# Designing a nanobody against a DUF4183 domain-containing protein

Target, a DUF4183 domain-containing protein: MAIIKPFLASRRFAATLSAGTGTGAAFAVAATSFTNDTGAAATAFPSSFAYYNLYINGVLQTGDTSTITTTNVTIPGGDALDGATPILIEFVIT

Starting nanobody, numbered sequentially along its chain: QVQLQESGGGLVQAGGSLRLSCAASGRTSSIADMGWFRQAPGKEREFVAAVDVKSGRTYNADSVKGRFTISRDNAKNTVSLQMNSLKPEDTAVYYCAAEEPTSGSGPLYQYWGQGTQVTVSS

The two are predicted to dock like this:
Amino acid sequence: MAIIKPFLASRRFAATLSAGTGTGAAFAVAATSFTNDTGAAATAFPSSFAYYNLYINGVLQTGDTSTITTTNVTIPGGDALDGATPILIEFVIT
Amino acid sequence: QVQLQESGGGLVQAGGSLRLSCAASGRTSSIADMGWFRQAPGKEREFVAAVDVKSGRTYNADSVKGRFTISRDNAKNTVSLQMNSLKPEDTAVYYCAAEEPTSGSGPLYQYWGQGTQVTVSS
């Protein structure tokens, strides 16, 4: 009987909150405003993943503080934070 | 739950055009994006085009820019893909897909149609 190791990969996307648009509950940052792992501008977020981790100023956020689609991340209240605040999204892919 | 049904596939000569349609039914009010993916035999499924339901903004893969146009009829919960200047490499099964926003966990594009075959002959 062979042991099959699970596949795991990480994809990371970085931006600052100054890239966001909207206010309050509608505040969102487009996927195209992020830099991906190649150093290039992203075109979309991955659609196939187990979970994502959002870091705001280096602090991991609980899942309820954001929602995500392939085209943007919505972070309610992010417009109240300083625009230079770095954000990072890590997608854990299986 | 959302059901998606594609129509409009078929056989077409190179240089020709086809228009695909996708009707969404069920609980569609939470859908954020609708779009099209395709899969040729032996290849991975690839993104073709999508539309953001709220803003109407469209997105196209580089391989189809200038040739394919996605549009949405909000009144009928349908999206269409106008495919012009078709090439044999566009031959694939085309899938309609839709996504809702999610928190913390995947996947995105949670709803898929059954697919419609597009064959482009030389």

Every structure and binding outcome here comes from computation, not experiment.

## Trial 1: S103R+G104R

Could S103R+G104R cost the binder some of its grip on the target? Yes, the predicted grip loosens.

In the binder's CDR3 loop, Ser103 hydrogen-bonds to the backbone of target Ser66, and Gly104 pairs backbone to backbone with target Tyr52. With both arginines, the nanobody has no reliable placement. Adjacent long, positive side chains may be hard to accommodate. The starting design remains the baseline, the best design so far.

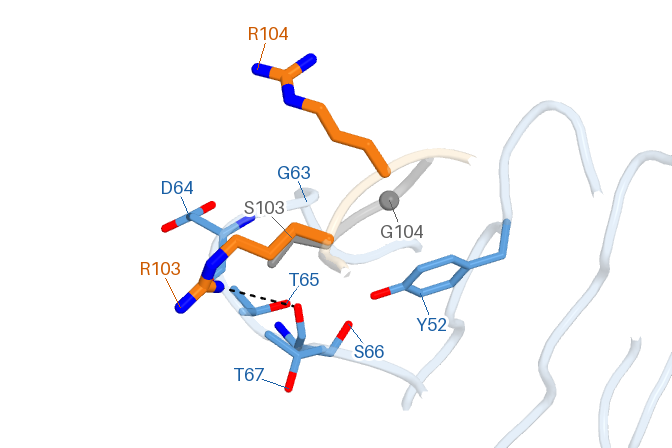
S103R+G104R near target Tyr52 and Gly63 to Thr67, with old side chains in gray, new ones in orange and target residues in blue. Only one of the repeated predictions is pictured each time, with dashes for its possible hydrogen bonds; the text follows the consensus of the predictions, so the two can differ.

## Trial 2: P101I+S105R

How does P101I+S105R change affinity for the target? It probably lowers it.

In CDR3, Pro101 rests against target Thr69, while Ser105 only grazes target Phe49 to Tyr52. The variant's position is uncertain. Losing proline's rigidity could unsettle the loop, though the arginine could equally be responsible. Neither is kept.

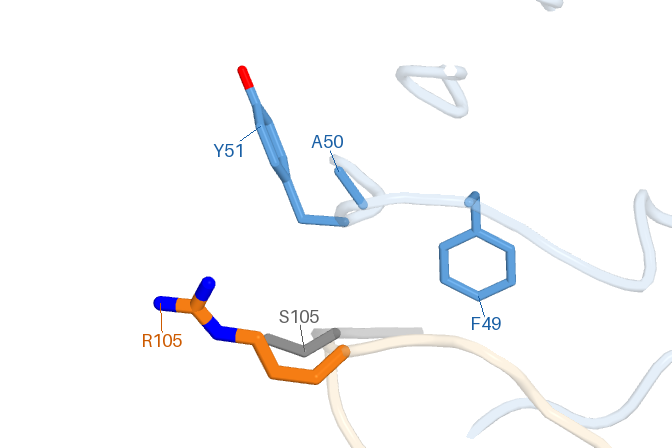
S105R beside target Phe49, Ala50 and Tyr51.

## Trial 3: T102V+S103R+G104F

How does the T102V+S103R+G104F variant fare against the baseline? It fares far better in the prediction.

Val102 keeps threonine's backbone hydrogen bond to target Ile68. Arg103 bonds to the backbone of target Asp64 instead of Ser66 and lies against Thr67. Phe104 retains glycine's hydrogen bonds to target Tyr52 and adds packing against Tyr51 and Tyr52.

The loop seems to bury more surface while preserving its backbone pairing, although this trial cannot divide the credit. All three substitutions enter the baseline.

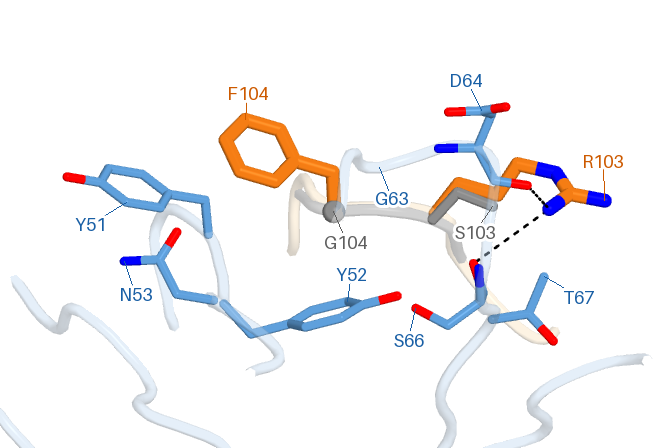
G104F and S103R near target Tyr51, Tyr52, Asp64 and Thr67.

## Trial 4: V102T

Is binding lost with V102T? Yes, predicted binding declines sharply.

Val102 pairs with target Ile68 through its backbone, and restoring threonine leaves no dependable pose. The side chains are similar in shape, but threonine has a hydroxyl in place of a methyl, suggesting that a nonpolar group suits this spot. Since the starting design docks with threonine, its cost may depend on the neighboring residues. Valine stays.

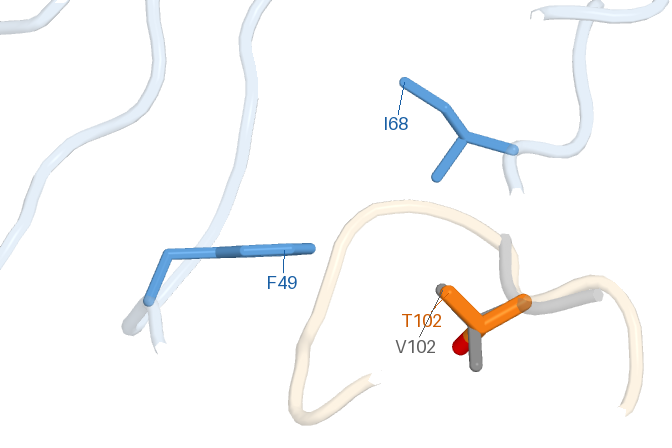
V102T beside target Phe49 and Ile68.

## Trial 5: R57L+F104L+L108W

Is R57L+F104L+L108W beneficial, detrimental or neutral? It is about neutral, as modelled.

In CDR2, Leu57 gives up the hydrogen bond that the baseline's Arg57 makes to target Thr32. Leu104 keeps the bonds to target Tyr52 but packs against Gly63 instead of the tyrosines. In CDR3, Trp108 covers the same target patch as leucine (Ser47, Phe49 and Ile68 to Thr70) and also reaches Phe45 and Phe91, with a hydrogen bond to the Pro46 backbone replacing the one to Ser47.

The binder's Arg103 also gains contacts with target Gly63 and Asp64. Gains and losses may cancel, and the baseline stands.

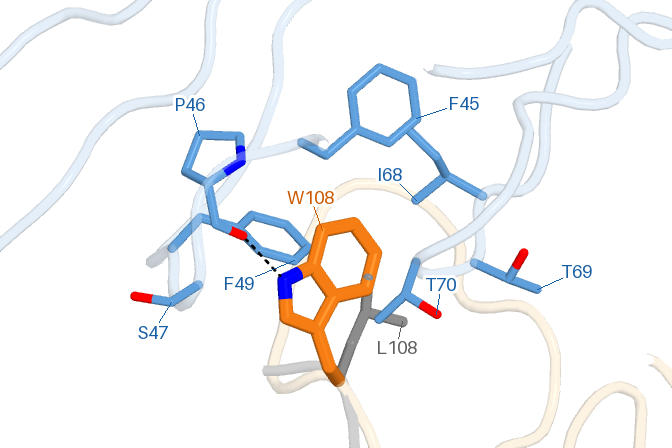
L108W among target Phe45, Pro46, Ser47, Phe49 and Ile68 to Thr70.

## Trial 6: R57S+Y59R+F104L

Does the R57S+Y59R+F104L variant gain or lose affinity? Neither; predicted affinity is about the same.

Ser57 loses the bond to target Thr32. Also in CDR2, Arg59 trades tyrosine's packing on target Thr71 for a hydrogen bond to Thr70. Leu104 keeps the bonds to target Tyr52 and packs against Tyr51.

Taken with trial 5, this suggests that Arg57 is dispensable and that leucine can stand in for Phe104. The baseline is unchanged.

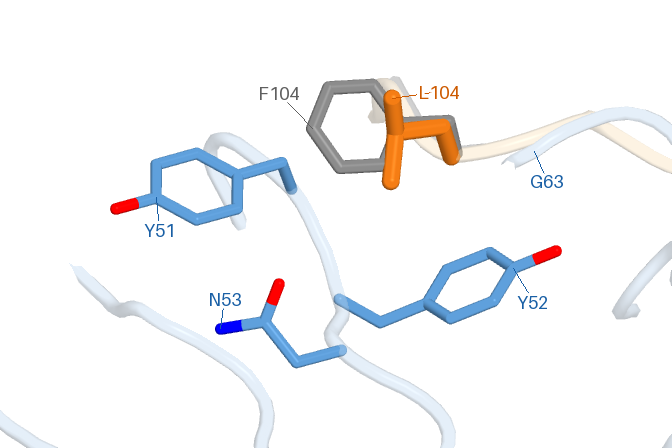
F104L near target Tyr51, Tyr52, Asn53 and Gly63.

## Trial 7: L108M

Could L108M weaken the binder's grip? Yes, the modelled grip loosens greatly.

Methionine touches the same target residues as Leu108 but loses the backbone bond to Ser47. The binder's Gly106 also loses its backbone bond to target Ala50, and Phe104 stops packing against target Tyr52. A flexible, unbranched side chain may brace the loop less well than leucine or tryptophan. Leucine is retained.

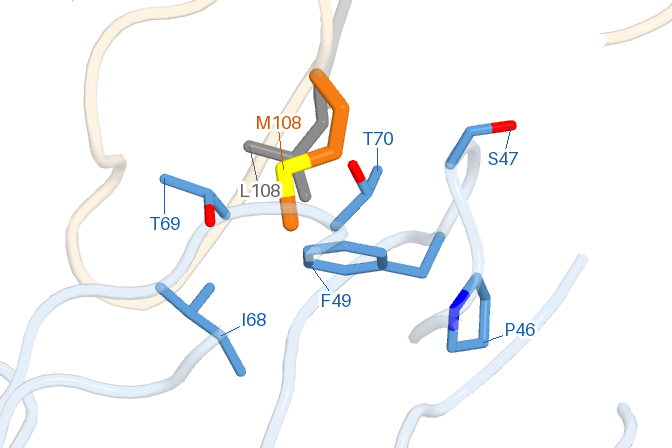
L108M near target Ser47, Phe49 and Ile68 to Thr70.

## Trial 8: P101D+F104G

What does P101D+F104G do to affinity? It probably lowers it a great deal.

The binder loses the proline that meets target Thr69 and the aromatic ring that meets Tyr51 and Tyr52, and no convincing complex emerges. Glycine at 104 permits docking in the starting design, so aspartate at 101 is a suspect, but it is not tested alone. Both are dropped.

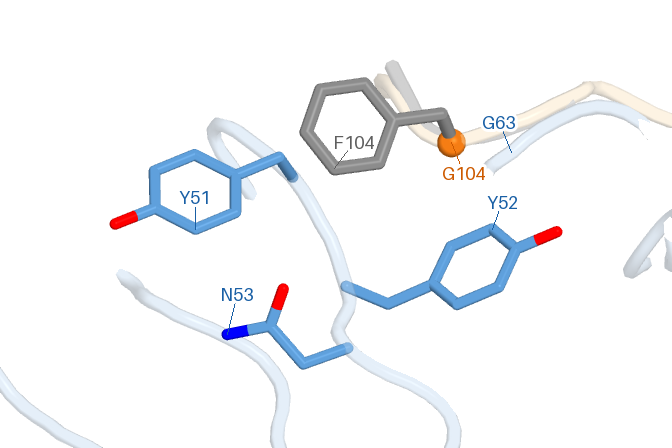
F104G near target Tyr51, Tyr52, Asn53 and Gly63.

## Trial 9: E100T+V102L+S105G

How does the E100T+V102L+S105G variant compare with the baseline? It is predicted to fare far worse.

In CDR3, Glu100 only brushes target Ile68, Val102 pairs with its backbone, and Ser105 skims target Phe49 to Tyr51. The variant finds no settled position. Leucine might fit less neatly than valine, or glycine might slacken the loop, but the effects cannot be separated. None is kept.

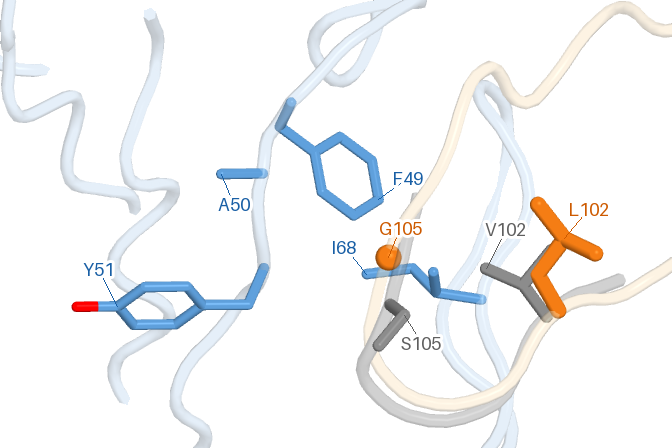
V102L and S105G near target Phe49 to Tyr51 and Ile68.

## Trial 10: S105Y

Does binding suffer with S105Y? No, predicted binding improves.

Like serine, Tyr105 makes only glancing contact with target Phe49, Ala50 and Tyr51, so the contacts do not explain the gain. Tyr105 joins the baseline.

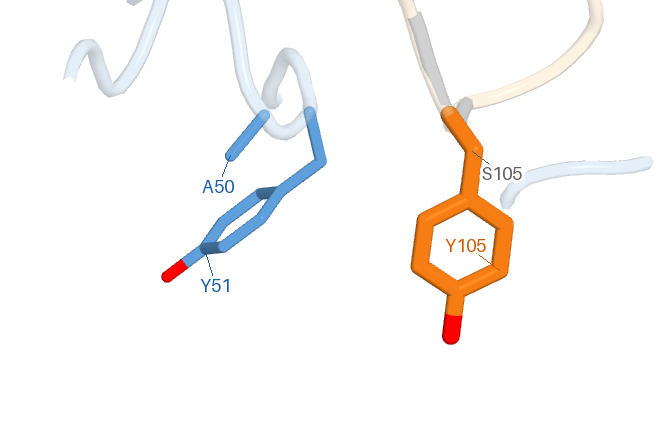
S105Y beside target Ala50 and Tyr51.

## Trial 11: D33P

Which label suits D33P: beneficial, detrimental or neutral? Strongly detrimental, by prediction.

Asp33, in the binder's CDR1, lies at the fringe of target Thr69 and Thr71, yet with proline the docking becomes unreliable. Such light contact hardly explains the loss. Aspartate may instead support the shape of the binding loops, and it stays.

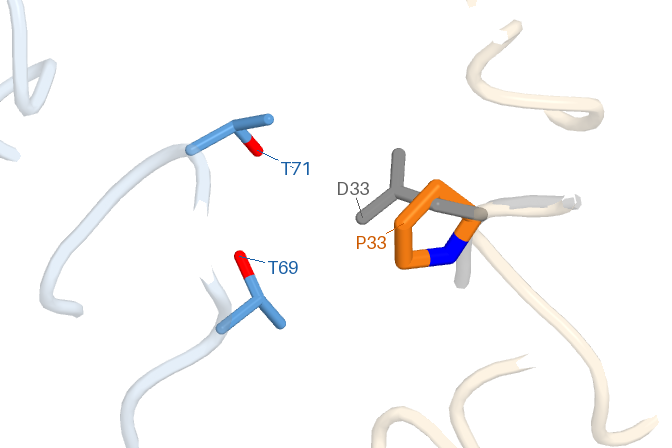
D33P, laid onto the earlier design's pose, near target Thr69 and Thr71.

## Trial 12: D33G+E99D

Is affinity gained or lost with D33G+E99D? Much of the predicted affinity is lost.

In CDR3, Glu99 packs against target Thr69 and Thr70 and hydrogen-bonds to Thr70, including its backbone. The variant has no trustworthy pose. Aspartate keeps the charge but may be too short for those bonds, while removing the Asp33 side chain could also be to blame. The baseline holds.

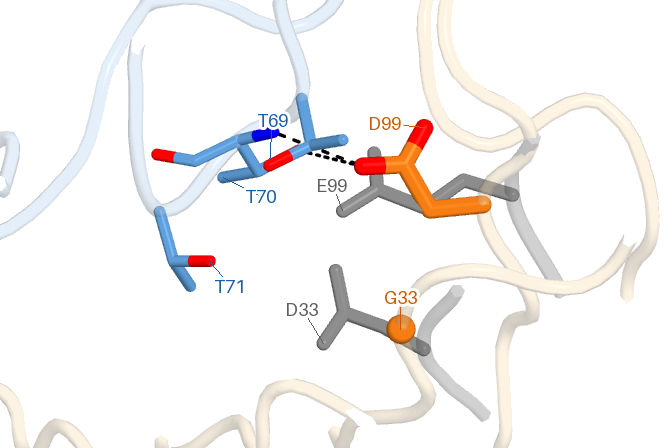
E99D and D33G near target Thr69, Thr70 and Thr71.

## Trial 13: V102A+Y109N

Could V102A+Y109N cost the binder some grip? Yes, the computed grip weakens.

Ala102 preserves the backbone bond to target Ile68, but Asn109, in CDR3, loses tyrosine's packing against target Thr70. The binder's Glu99 and Pro101 come away from target Thr69 as Asp33 settles on it, and Arg57 and Tyr59 reach target Thr21 and Ala30, respectively. The smaller side chains seem to let the nanobody shift. Neither is adopted.

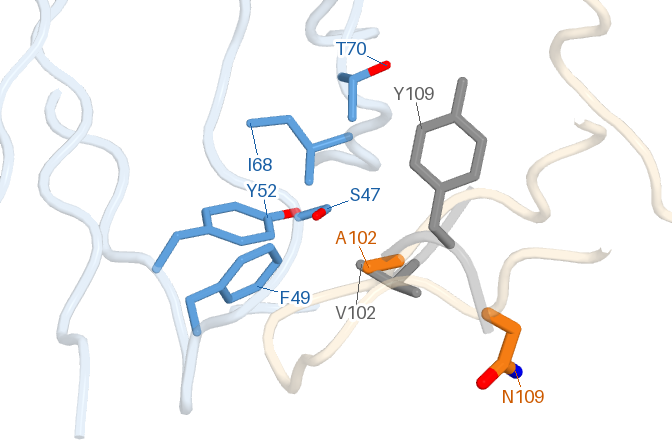
V102A+Y109N near target Ser47, Phe49, Tyr52, Ile68 and Thr70.

## Trial 14: D52E+R103K

How does D52E+R103K affect affinity? It probably raises it.

The binder's Asp52, in CDR2, has no lasting target contact, whereas the longer Glu52 packs against target Thr71 and hydrogen-bonds to it. Lys103 still lies against target Thr67 but gives up the bonds arginine makes in this baseline to the Asp64 and Ser66 backbones.

Glutamate's extra reach is a plausible explanation, though neither substitution is tested alone. Both enter the baseline.

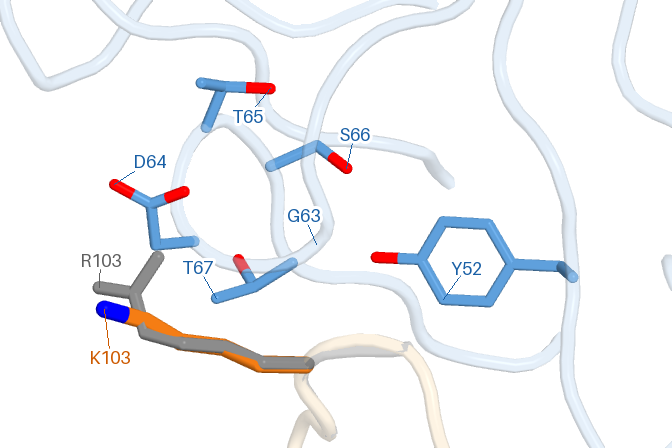
R103K near target Tyr52 and Gly63 to Thr67.

## Trial 15: D33F

How does the D33F variant fare beside the baseline? Far worse, according to the prediction.

In the current baseline, Asp33 hydrogen-bonds to target Thr71. Phenylalanine's ring cannot make that bond, and the binder's placement becomes doubtful. Together with the proline and glycine variants, this suggests a preference for a small polar side chain here. Aspartate remains.

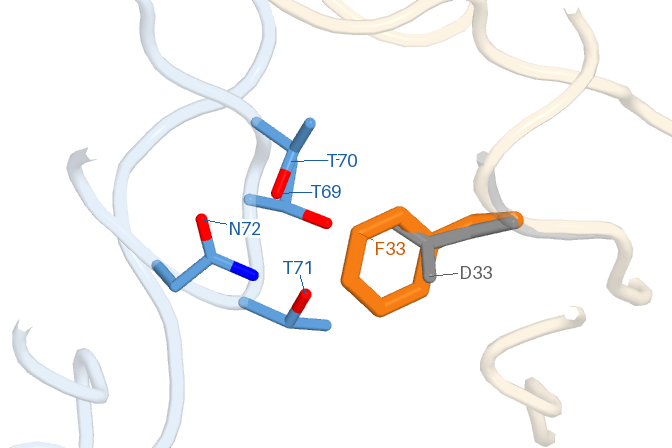
D33F, laid onto the earlier design's pose, near target Thr69 to Asn72.

## Trial 16: Y109H

Is binding lost with Y109H? Yes, modelled binding falls steeply.

His109 fails to maintain tyrosine's contact with target Thr70. The binder's Glu52 leaves target Thr71, and Arg57 switches from target Thr32 to Thr21. As in trial 13, Asp33 meets target Thr69 and Tyr59 meets target Ala30. This recurring shift suggests that tyrosine's larger ring helps seat the nanobody. Tyr109 is kept.

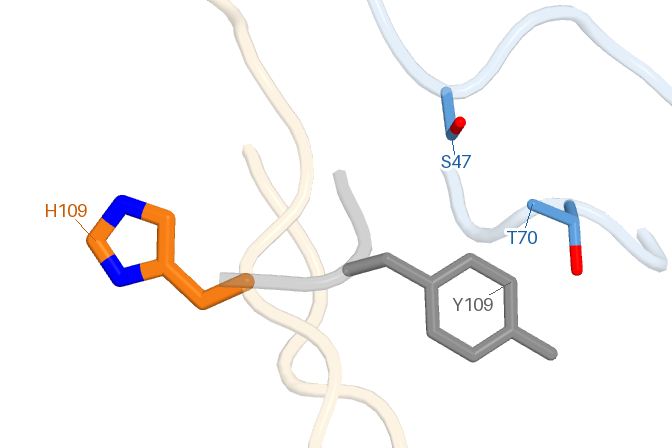
Y109H near target Ser47 and Thr70.

## What does this target want from a binder?

The best design comes from trial 14. It carries D52E+T102V+S103K+G104F+S105Y relative to the start and is predicted to bind far better, with a confidently modelled interface.

Its sequence: QVQLQESGGGLVQAGGSLRLSCAASGRTSSIADMGWFRQAPGKEREFVAAVEVKSGRTYNADSVKGRFTISRDNAKNTVSLQMNSLKPEDTAVYYCAAEEPVKFYGPLYQYWGQGTQVTVSS

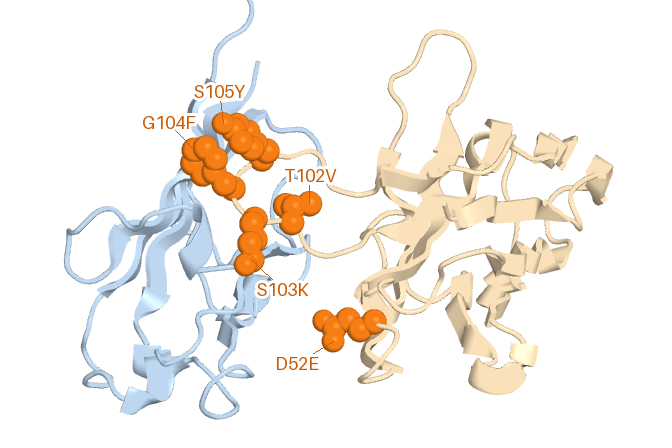
The whole final complex, with the target in pale blue, the binder in pale orange and side chains that differ from the start as orange spheres.

The predictions favor a CDR3 whose backbone pairs with the target, joining binder positions 102, 104, 106 and 108 to target Ile68, Tyr52, Ala50 and Ser47, respectively. Nonpolar side chains suit this loop: valine at 102, phenylalanine or leucine at 104, and leucine or possibly tryptophan at 108. Lysine or arginine fits at 103, along target Thr67, and tyrosine helps at 105 for unclear reasons.

Around target Thr69 to Thr71, the predictions favor acidic hydrogen-bond partners at binder positions 33, 52 and 99, with packing from Pro101 and Tyr109. The evidence for Glu52, Glu99 and Pro101 comes only from combined substitutions. Positions 57 and 59 appear more forgiving.

The predictions argue against threonine at 102 in the improved loop, methionine at 108, histidine at 109, and proline or phenylalanine at 33. Even a conservative substitution can be costly here if it unsettles the backbone pairing or the hold on the target's threonines.